Interviewer: How does the starting design, an 82-residue minibinder, sit on its target, the terminase small subunit?

Target: MSKKDLDTLIDEALDNIRSDRQSAKEFLNEIANHIAKDPEQNKYLSPVAAKHVETMQRSNEQLVKIIGIRQKGQASKMSLSDEDKDSIFDLIQDSPTDVN

Starting design: SEEEKEILEDIKELQKIYDNLEEIEASNEEVVEEAEEIKDNSDGKVKKHAEKILDSAKNVKRAIDLKKLMVRLEIKELRKKL

Co-folded model of the target and the binder:
């Protein structure tokens, strides 16, 4: 699996976050405008809608953590590349993937 | 080495993220079950709202599967550096 494939999956995941935000906004508006007018039905539906919004939020928080770890790894790779510029002879002989 | 220690810590955090996603998936299945119960025992606007929650929860399931895949791929990439 290449870096290009993972970047494509990240873009798809960001689109899913945007969709989840829109869905959560719609559910909160429906609770405020429609369900509050019928207290008996609101008793059952509101807890499910709230749990759903929380579930979406928790899922998106995990995505942020995944992206953060990936970006940390990319920054570390760039730092090693800068050191290799100072050591041209070592760069010719060494693999950059295992340098420490 | 310090680099290997950081990589192993990141893999451990990704494994914890995967476990969290499984817990979130279970919570989402509860939403599905609860929304289906309301849908089957209601009519009118309440039934329509339950159906919308149910459709959205199915999309969340697919998003969780994608996130699990992202975790497995990132762990695989990190293991190549060890």

Designer: It makes contact through two helices. Helix 1 runs along the target from Y44 to K72, with salt bridges to target K51 and K72. Helix 2 reaches from target F27 and E30, past H52, to L63, I66 and R70. All structures and outcomes here are computed, with no experiment behind them.

Interviewer: Take the binder mutations E3→L/V71→M. E3 has no lasting target contact, and V71 rests against target I66. Is this a downgrade?

Designer: Yes, a predicted downgrade. L3 stays off the target and M71 still meets I66, but binder M70 loses target L63 and I66, and binder K67 loses its hydrogen bond to target N60. The longer side chain may unsettle its neighbours.

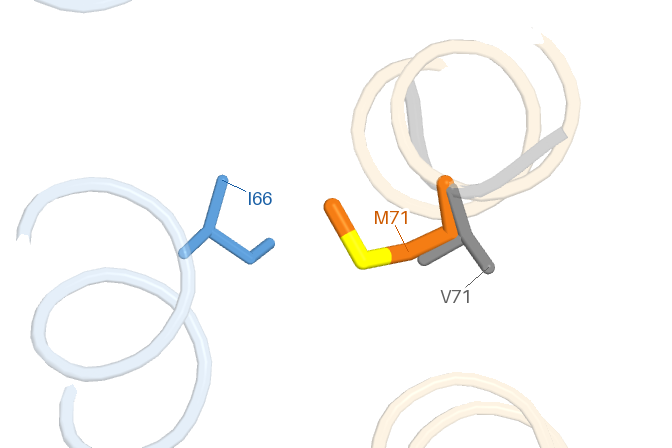
V71→M beside target I66, with the old binder overlaid on the new pose, the old side chain gray, the new one orange and the target's residues blue. Here and below, any dashes link polar atoms that lie close in one sampled model; the text counts only contacts that most of the models share.

Interviewer: How does S56→L/K67→L change binding? S56 touches target F27 and hydrogen-bonds to H52, while K67 bonds to target S59 and N60 and touches L63.

Designer: It leaves predicted binding as is. L56 meets target A24, F27 and H52, and L67 meets target S59, L63 and I66. Nonpolar packing may offset the lost hydrogen bonds. Only improvements carry forward, so the start remains the running best.

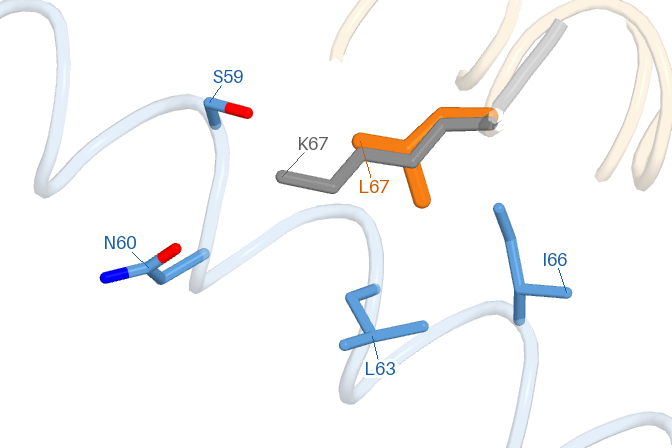
K67→L with target S59, N60, L63 and I66.

Interviewer: E3→Y/V71→L again replaces the free E3 and the valine on target I66. Is that enhancing, neutral or detrimental?

Designer: Detrimental to modelled affinity. Y3 finds no steady partner and L71 keeps I66, but the binder again loses the K67 bond to target N60 and the M70 contact with target L63. This suggests that bulk at 71 is unwelcome, though position 3 changes both times.

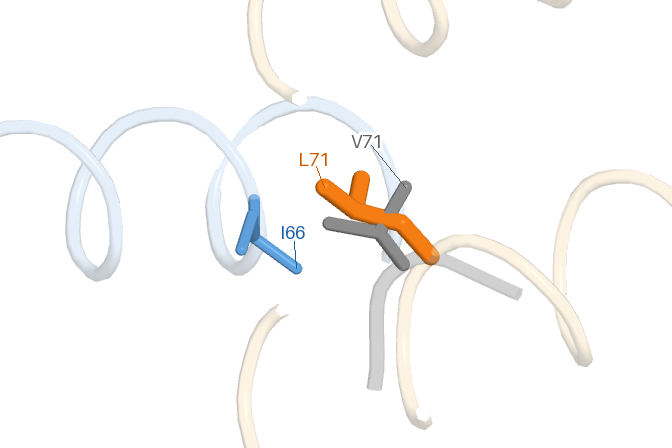
V71→L next to target I66.

Interviewer: Does E30→Q/V31→S/A50→M disrupt association? Binder E30 forms a salt bridge with target K51, V31 lies against target K51 and H52, and A50 grazes target L45.

Designer: Yes, association is predicted to suffer. Q30 holds K51 by a hydrogen bond alone, and S31 hardly reaches the target. M50 gains target L45, but binder I38 loses it. Giving up both a charge pair and nonpolar packing probably outweighs the gains.

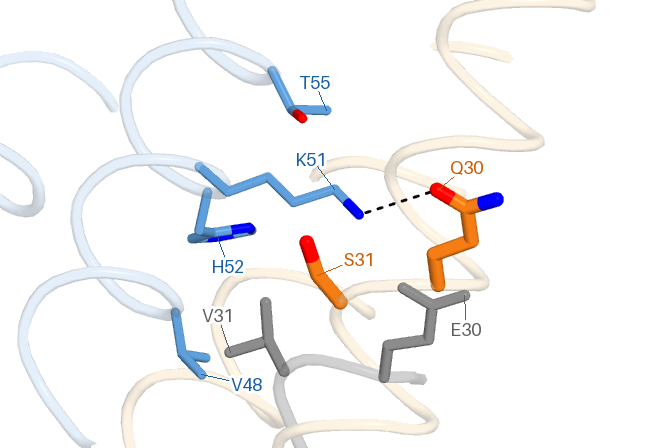
V31→S and E30→Q with target V48, K51, H52 and T55.

Interviewer: Is I24→V/A57→K a stronger or weaker binder than the running best? I24 sits against target R58, S59 and Q62, and A57 just brushes target H52.

Designer: A far weaker one, by prediction. V24 trades Q62 for target T55. K57 hydrogen-bonds to H52, but binder S56 stops packing there and binder I53 loses target A49. A long, charged lysine may crowd this spot, although the valine could share the blame.

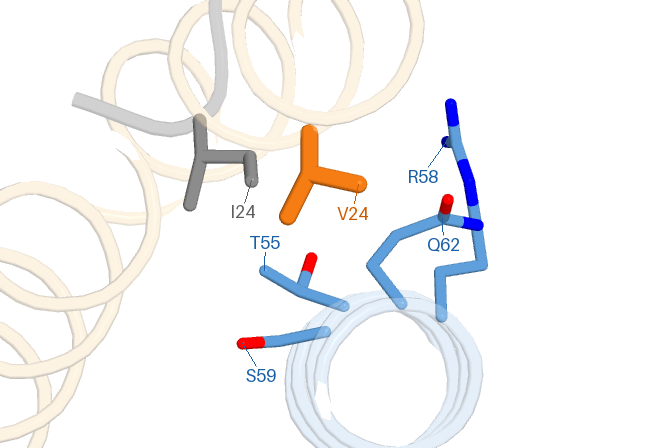
I24→V with target T55, R58, S59 and Q62.

Interviewer: What happens to affinity with E3→R/I53→M? E3 is off the interface, while I53 nestles among target F27, V48, A49 and H52.

Designer: Predicted affinity holds steady. R3 remains free. M53 keeps those partners and adds target L45, while binder I38 loses target Y44. The pocket seems to accept either hydrophobic shape.

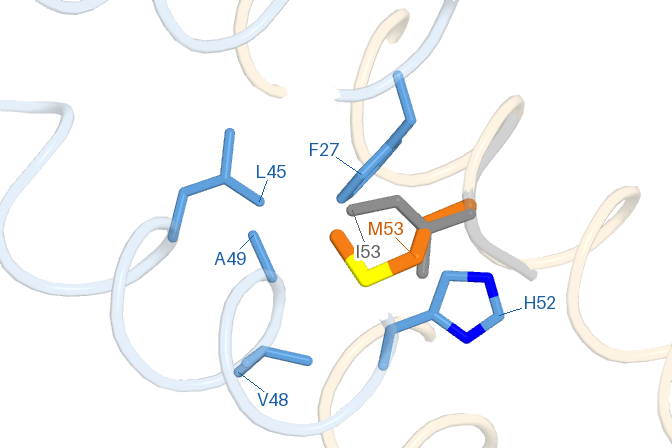
I53→M among target F27, L45, V48, A49 and H52.

Interviewer: Is V46→I/H49→Q/M70→L a downgrade? V46 touches target Q41, H49 bonds to target E30 and touches H34 and L45, and M70 contacts target A13, L63 and I66.

Designer: No, the prediction is essentially a lateral move. I46 adds target L45, Q49 keeps the hydrogen bond but loses H34, and L70 switches to target I10. These exchanges appear to balance.

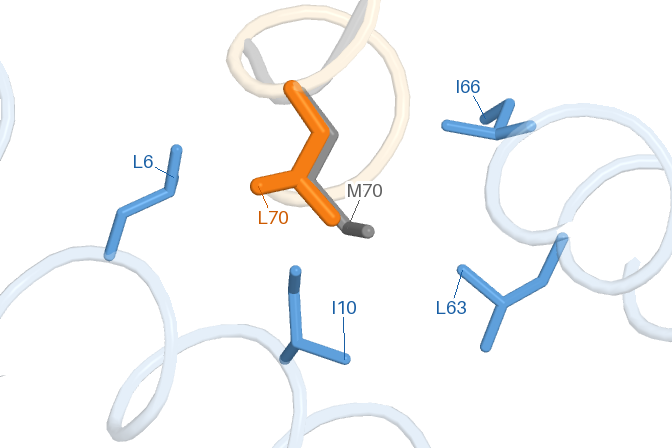
M70→L with target L6, I10, L63 and I66, the old binder overlaid on the new pose.

Interviewer: Explain briefly what E4→Q/K52→M/L66→H does. E4 has no steady partner, K52 touches target F27 and pairs with target E30, and L66 lies on target E12 and A13.

Designer: Computed binding stays about the same. Q4 is still free, M52 touches target E30 without a salt bridge, and H66 only skims target N16. Binder E6 picks up target K72. Neither the bridge nor the leucine's packing seems essential.

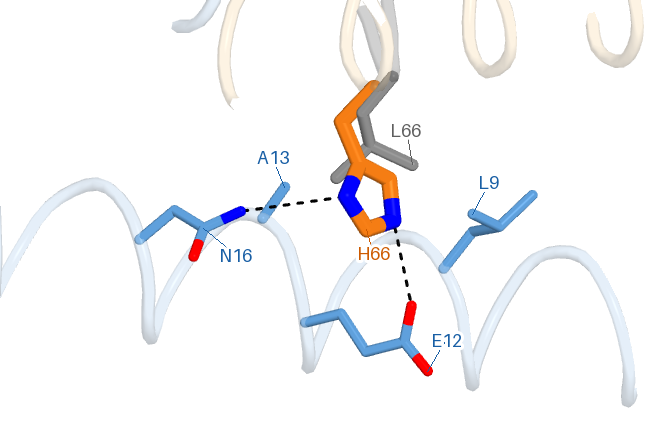
L66→H near target L9, E12, A13 and N16.

Interviewer: How would you classify D10→N/A63→N/L66→H? D10 touches target I69 and pairs with K72, A63 touches target N16, and L66 meets target E12 and A13.

Designer: Neutral for predicted affinity. N10 keeps I69 but loses the salt bridge, N63 hardly meets target N16 and D20, and H66 now hydrogen-bonds to target E12. That bond may make up for the losses.

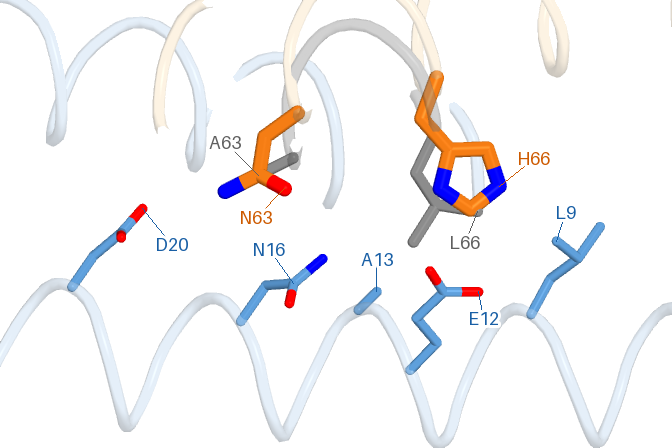
L66→H and A63→N with target L9, E12, A13, N16 and D20.

Interviewer: Does V46→Q/K52→R disrupt association? V46 leans on target Q41, and K52 engages target F27 and E30.

Designer: No, modelled association is unaffected. Q46 only grazes target Q41 and Y44, while R52 leaves F27 but preserves the salt bridge, being positive like lysine. Packing at binder position 46 probably contributes little.

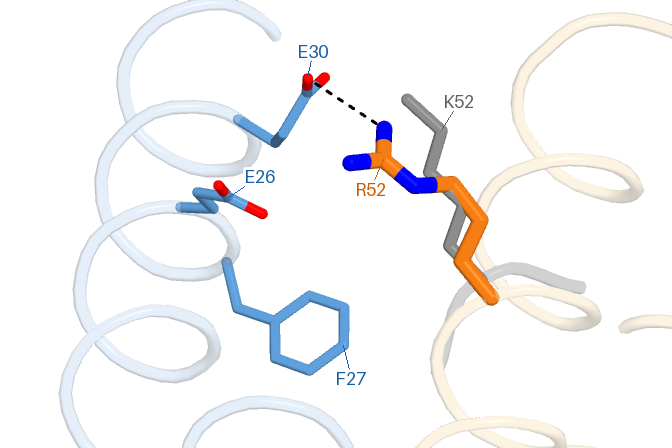
K52→R beside target E26, F27 and E30.

Interviewer: Is H49→N/S56→F/V71→Y stronger or weaker? H49 and S56 hydrogen-bond to target E30 and H52 respectively, and V71 touches target I66.

Designer: Far weaker, as computed. Both bonds go and the pose shifts. N49 bonds to target Q41, F56 meets target S23, F27 and H52, and Y71 bonds to the target backbone at Q62 and I66. Binder D10 and E13 lose target I69, and binder I17 loses target I66. The bulky rings may lever helix 1 out of place.

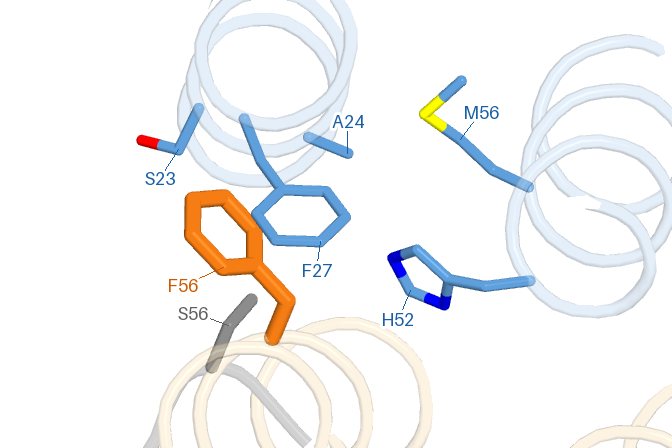
S56→F with target S23, A24, F27, H52 and M56.

Interviewer: Describe the change from N28→S/E34→I/V46→F. N28 touches target T55, E34 touches target V48 and pairs with K51, and V46 meets target Q41.

Designer: Predicted affinity stays level. S28 nearly loses T55, I34 keeps V48 without the salt bridge, and F46 spreads over target Q41, Y44 and L45. The ring may compensate, or these positions may simply be tolerant.

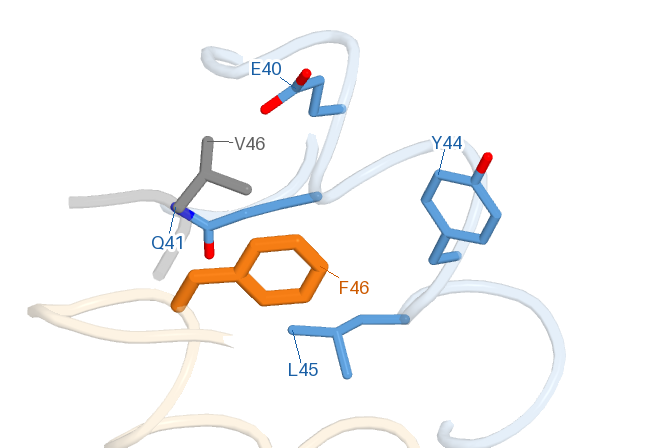
V46→F with target E40, Q41, Y44 and L45.

Interviewer: Should M70→I/E74→F count as a downgrade? M70 contacts target A13, L63 and I66, and E74 forms a salt bridge with target R70.

Designer: No, a predicted upgrade, and it becomes the running best. I70 settles against target L6, L9 and I10, while F74 spans target L6, I66, I69 and R70. Binder E77 takes over the salt bridge. Together the mutations likely cover a hydrophobic patch while R70 keeps an acidic partner.

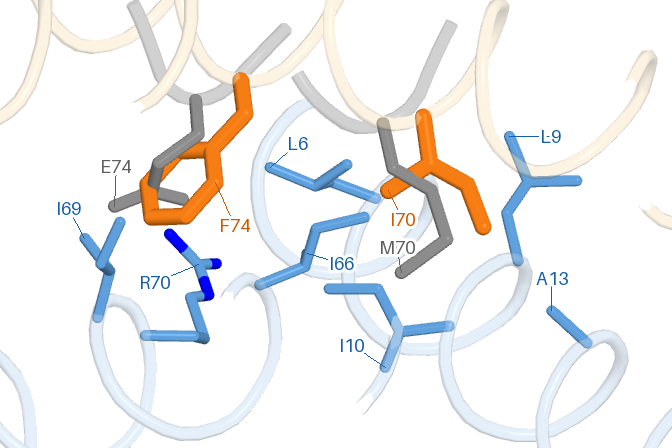
M70→I and E74→F with target L6, L9, I10, A13, I66, I69 and R70.

Interviewer: From there, how does K67→Y/F74→E change binding? K67 now bonds to target S59 and touches L63, and F74 covers the patch you just described.

Designer: It erodes predicted binding, so neither mutation is kept. Y67 touches target A13, S59 and L63 without the hydrogen bond. E74 regains the bridge to target R70 but gives up I66 and I69. That fits a useful role for F74, though the tyrosine may also cost something.

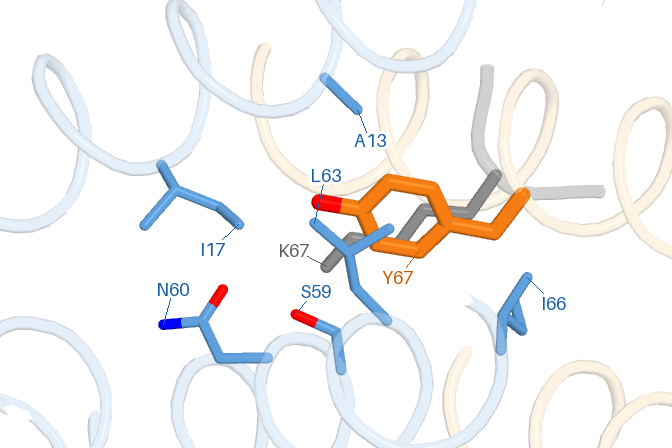
K67→Y with target A13, I17, S59, N60, L63 and I66.

Interviewer: Is H49→F/V71→A enhancing, neutral or detrimental? In the running best, H49 rests on target I31 and L45, and V71 on target I66.

Designer: Neutral, by prediction. F49 contacts target F27, E30, I35, L45 and A49. A71 almost lets go of target I66, but binder L14 and I70 pick it up. That may be why shrinking 71 looks easier to tolerate than enlarging it.

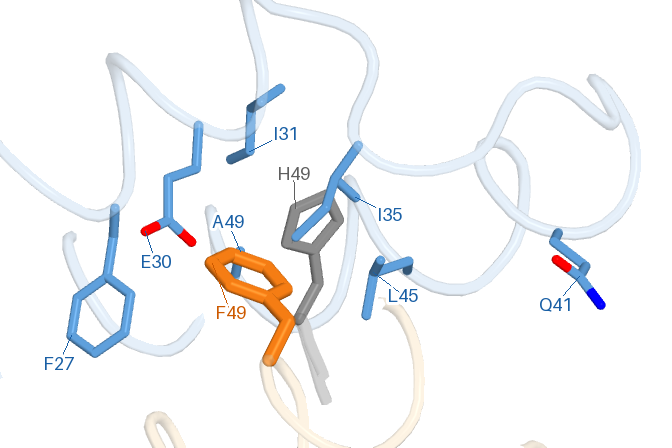
H49→F among target F27, E30, I31, I35, Q41, L45 and A49.

Interviewer: Does I24→T/I38→V/K67→H disrupt association? I24 meets target R58, S59 and Q62, I38 meets target Y44, L45 and V48, and K67 bonds to target S59.

Designer: No, expected association is unchanged, as is the running best. T24 trades Q62 for target T55, V38 loses V48, and binder N20 loses its bond to target Q62. H67 bonds to both the side chain and backbone of target S59, perhaps compensating.

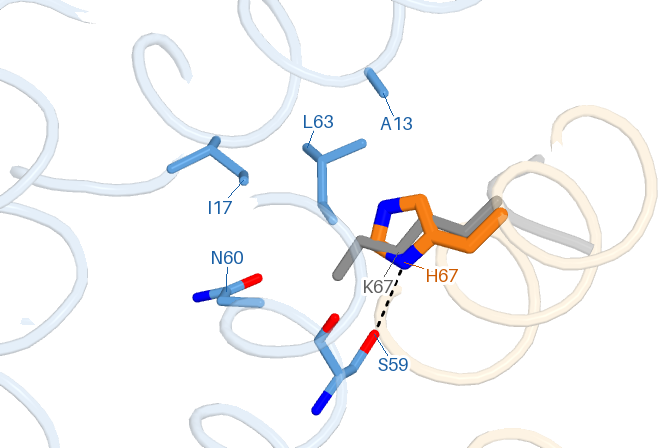
K67→H with target A13, I17, S59, N60 and L63.

Interviewer: Which describes K52→Q/A63→D/K67→H, stronger or weaker? K52 pairs with target E30, A63 now lacks a steady contact, and K67 holds target S59 and L63.

Designer: A stronger predicted binder, and the new running best. Q52 exchanges the salt bridge for contact with target F27, and H67 keeps the S59 bond and L63 contact. Binder S27 bonds to target T55, and binder N59 meets target D20. Yet D63 also sits near D20, where like charges should repel. The contacts do not clearly explain the gain, and no single mutation can take the credit.

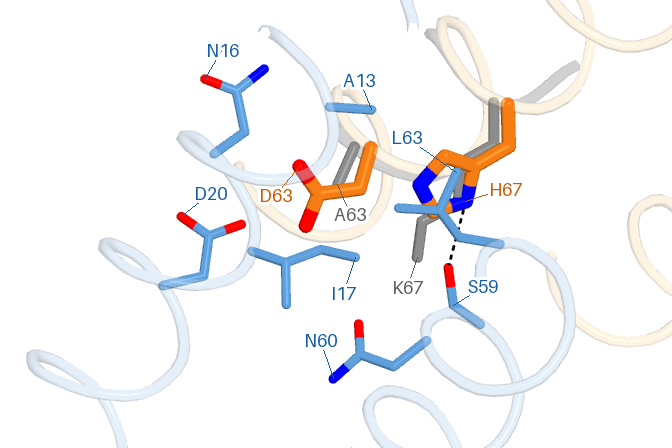
K67→H and A63→D with target A13, N16, I17, D20, S59, N60 and L63.

Interviewer: Which design is best overall?

Designer: That one, carrying K52→Q/A63→D/K67→H/M70→I/E74→F. It is predicted to bind far better than the start, with a confidently modelled interface.

Final design: SEEEKEILEDIKELQKIYDNLEEIEASNEEVVEEAEEIKDNSDGKVKKHAEQILDSAKNVKRDIDLHKLIVRLFIKELRKKL

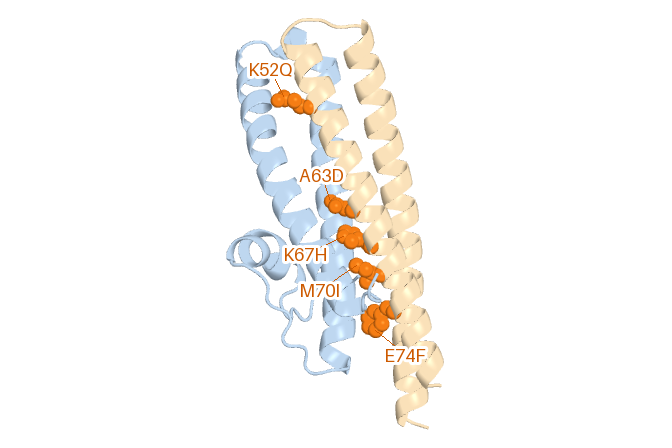
The whole final complex, with the target pale blue, the binder pale orange and the side chains that differ from the start as orange spheres.

Interviewer: So what does this target want from a binder?

Designer: The predictions favor hydrophobic cover for target L6, L9, I10 and I69, supplied by binder I70 and F74, with an acid such as E77 nearby for target R70. Nonpolar binder residues I17, I24, V31, I38, I53 and V60 carry the packing along the rest of the interface. Among them, binder N20, S27, S56 and H67 hydrogen-bond to target Q62, T55, H52 and S59 respectively, and binder acids D10, E30 and E34 pair with target lysines. Binder Q52, D63 and H67 are favored as a set, while positions 46 and 66 appear permissive.

The predictions discourage side chains larger than valine at binder position 71, lysine at 57 combined with valine at 24, and losing the charge at 30 along with the packing at 31. Each warning is an inference from mutations made together.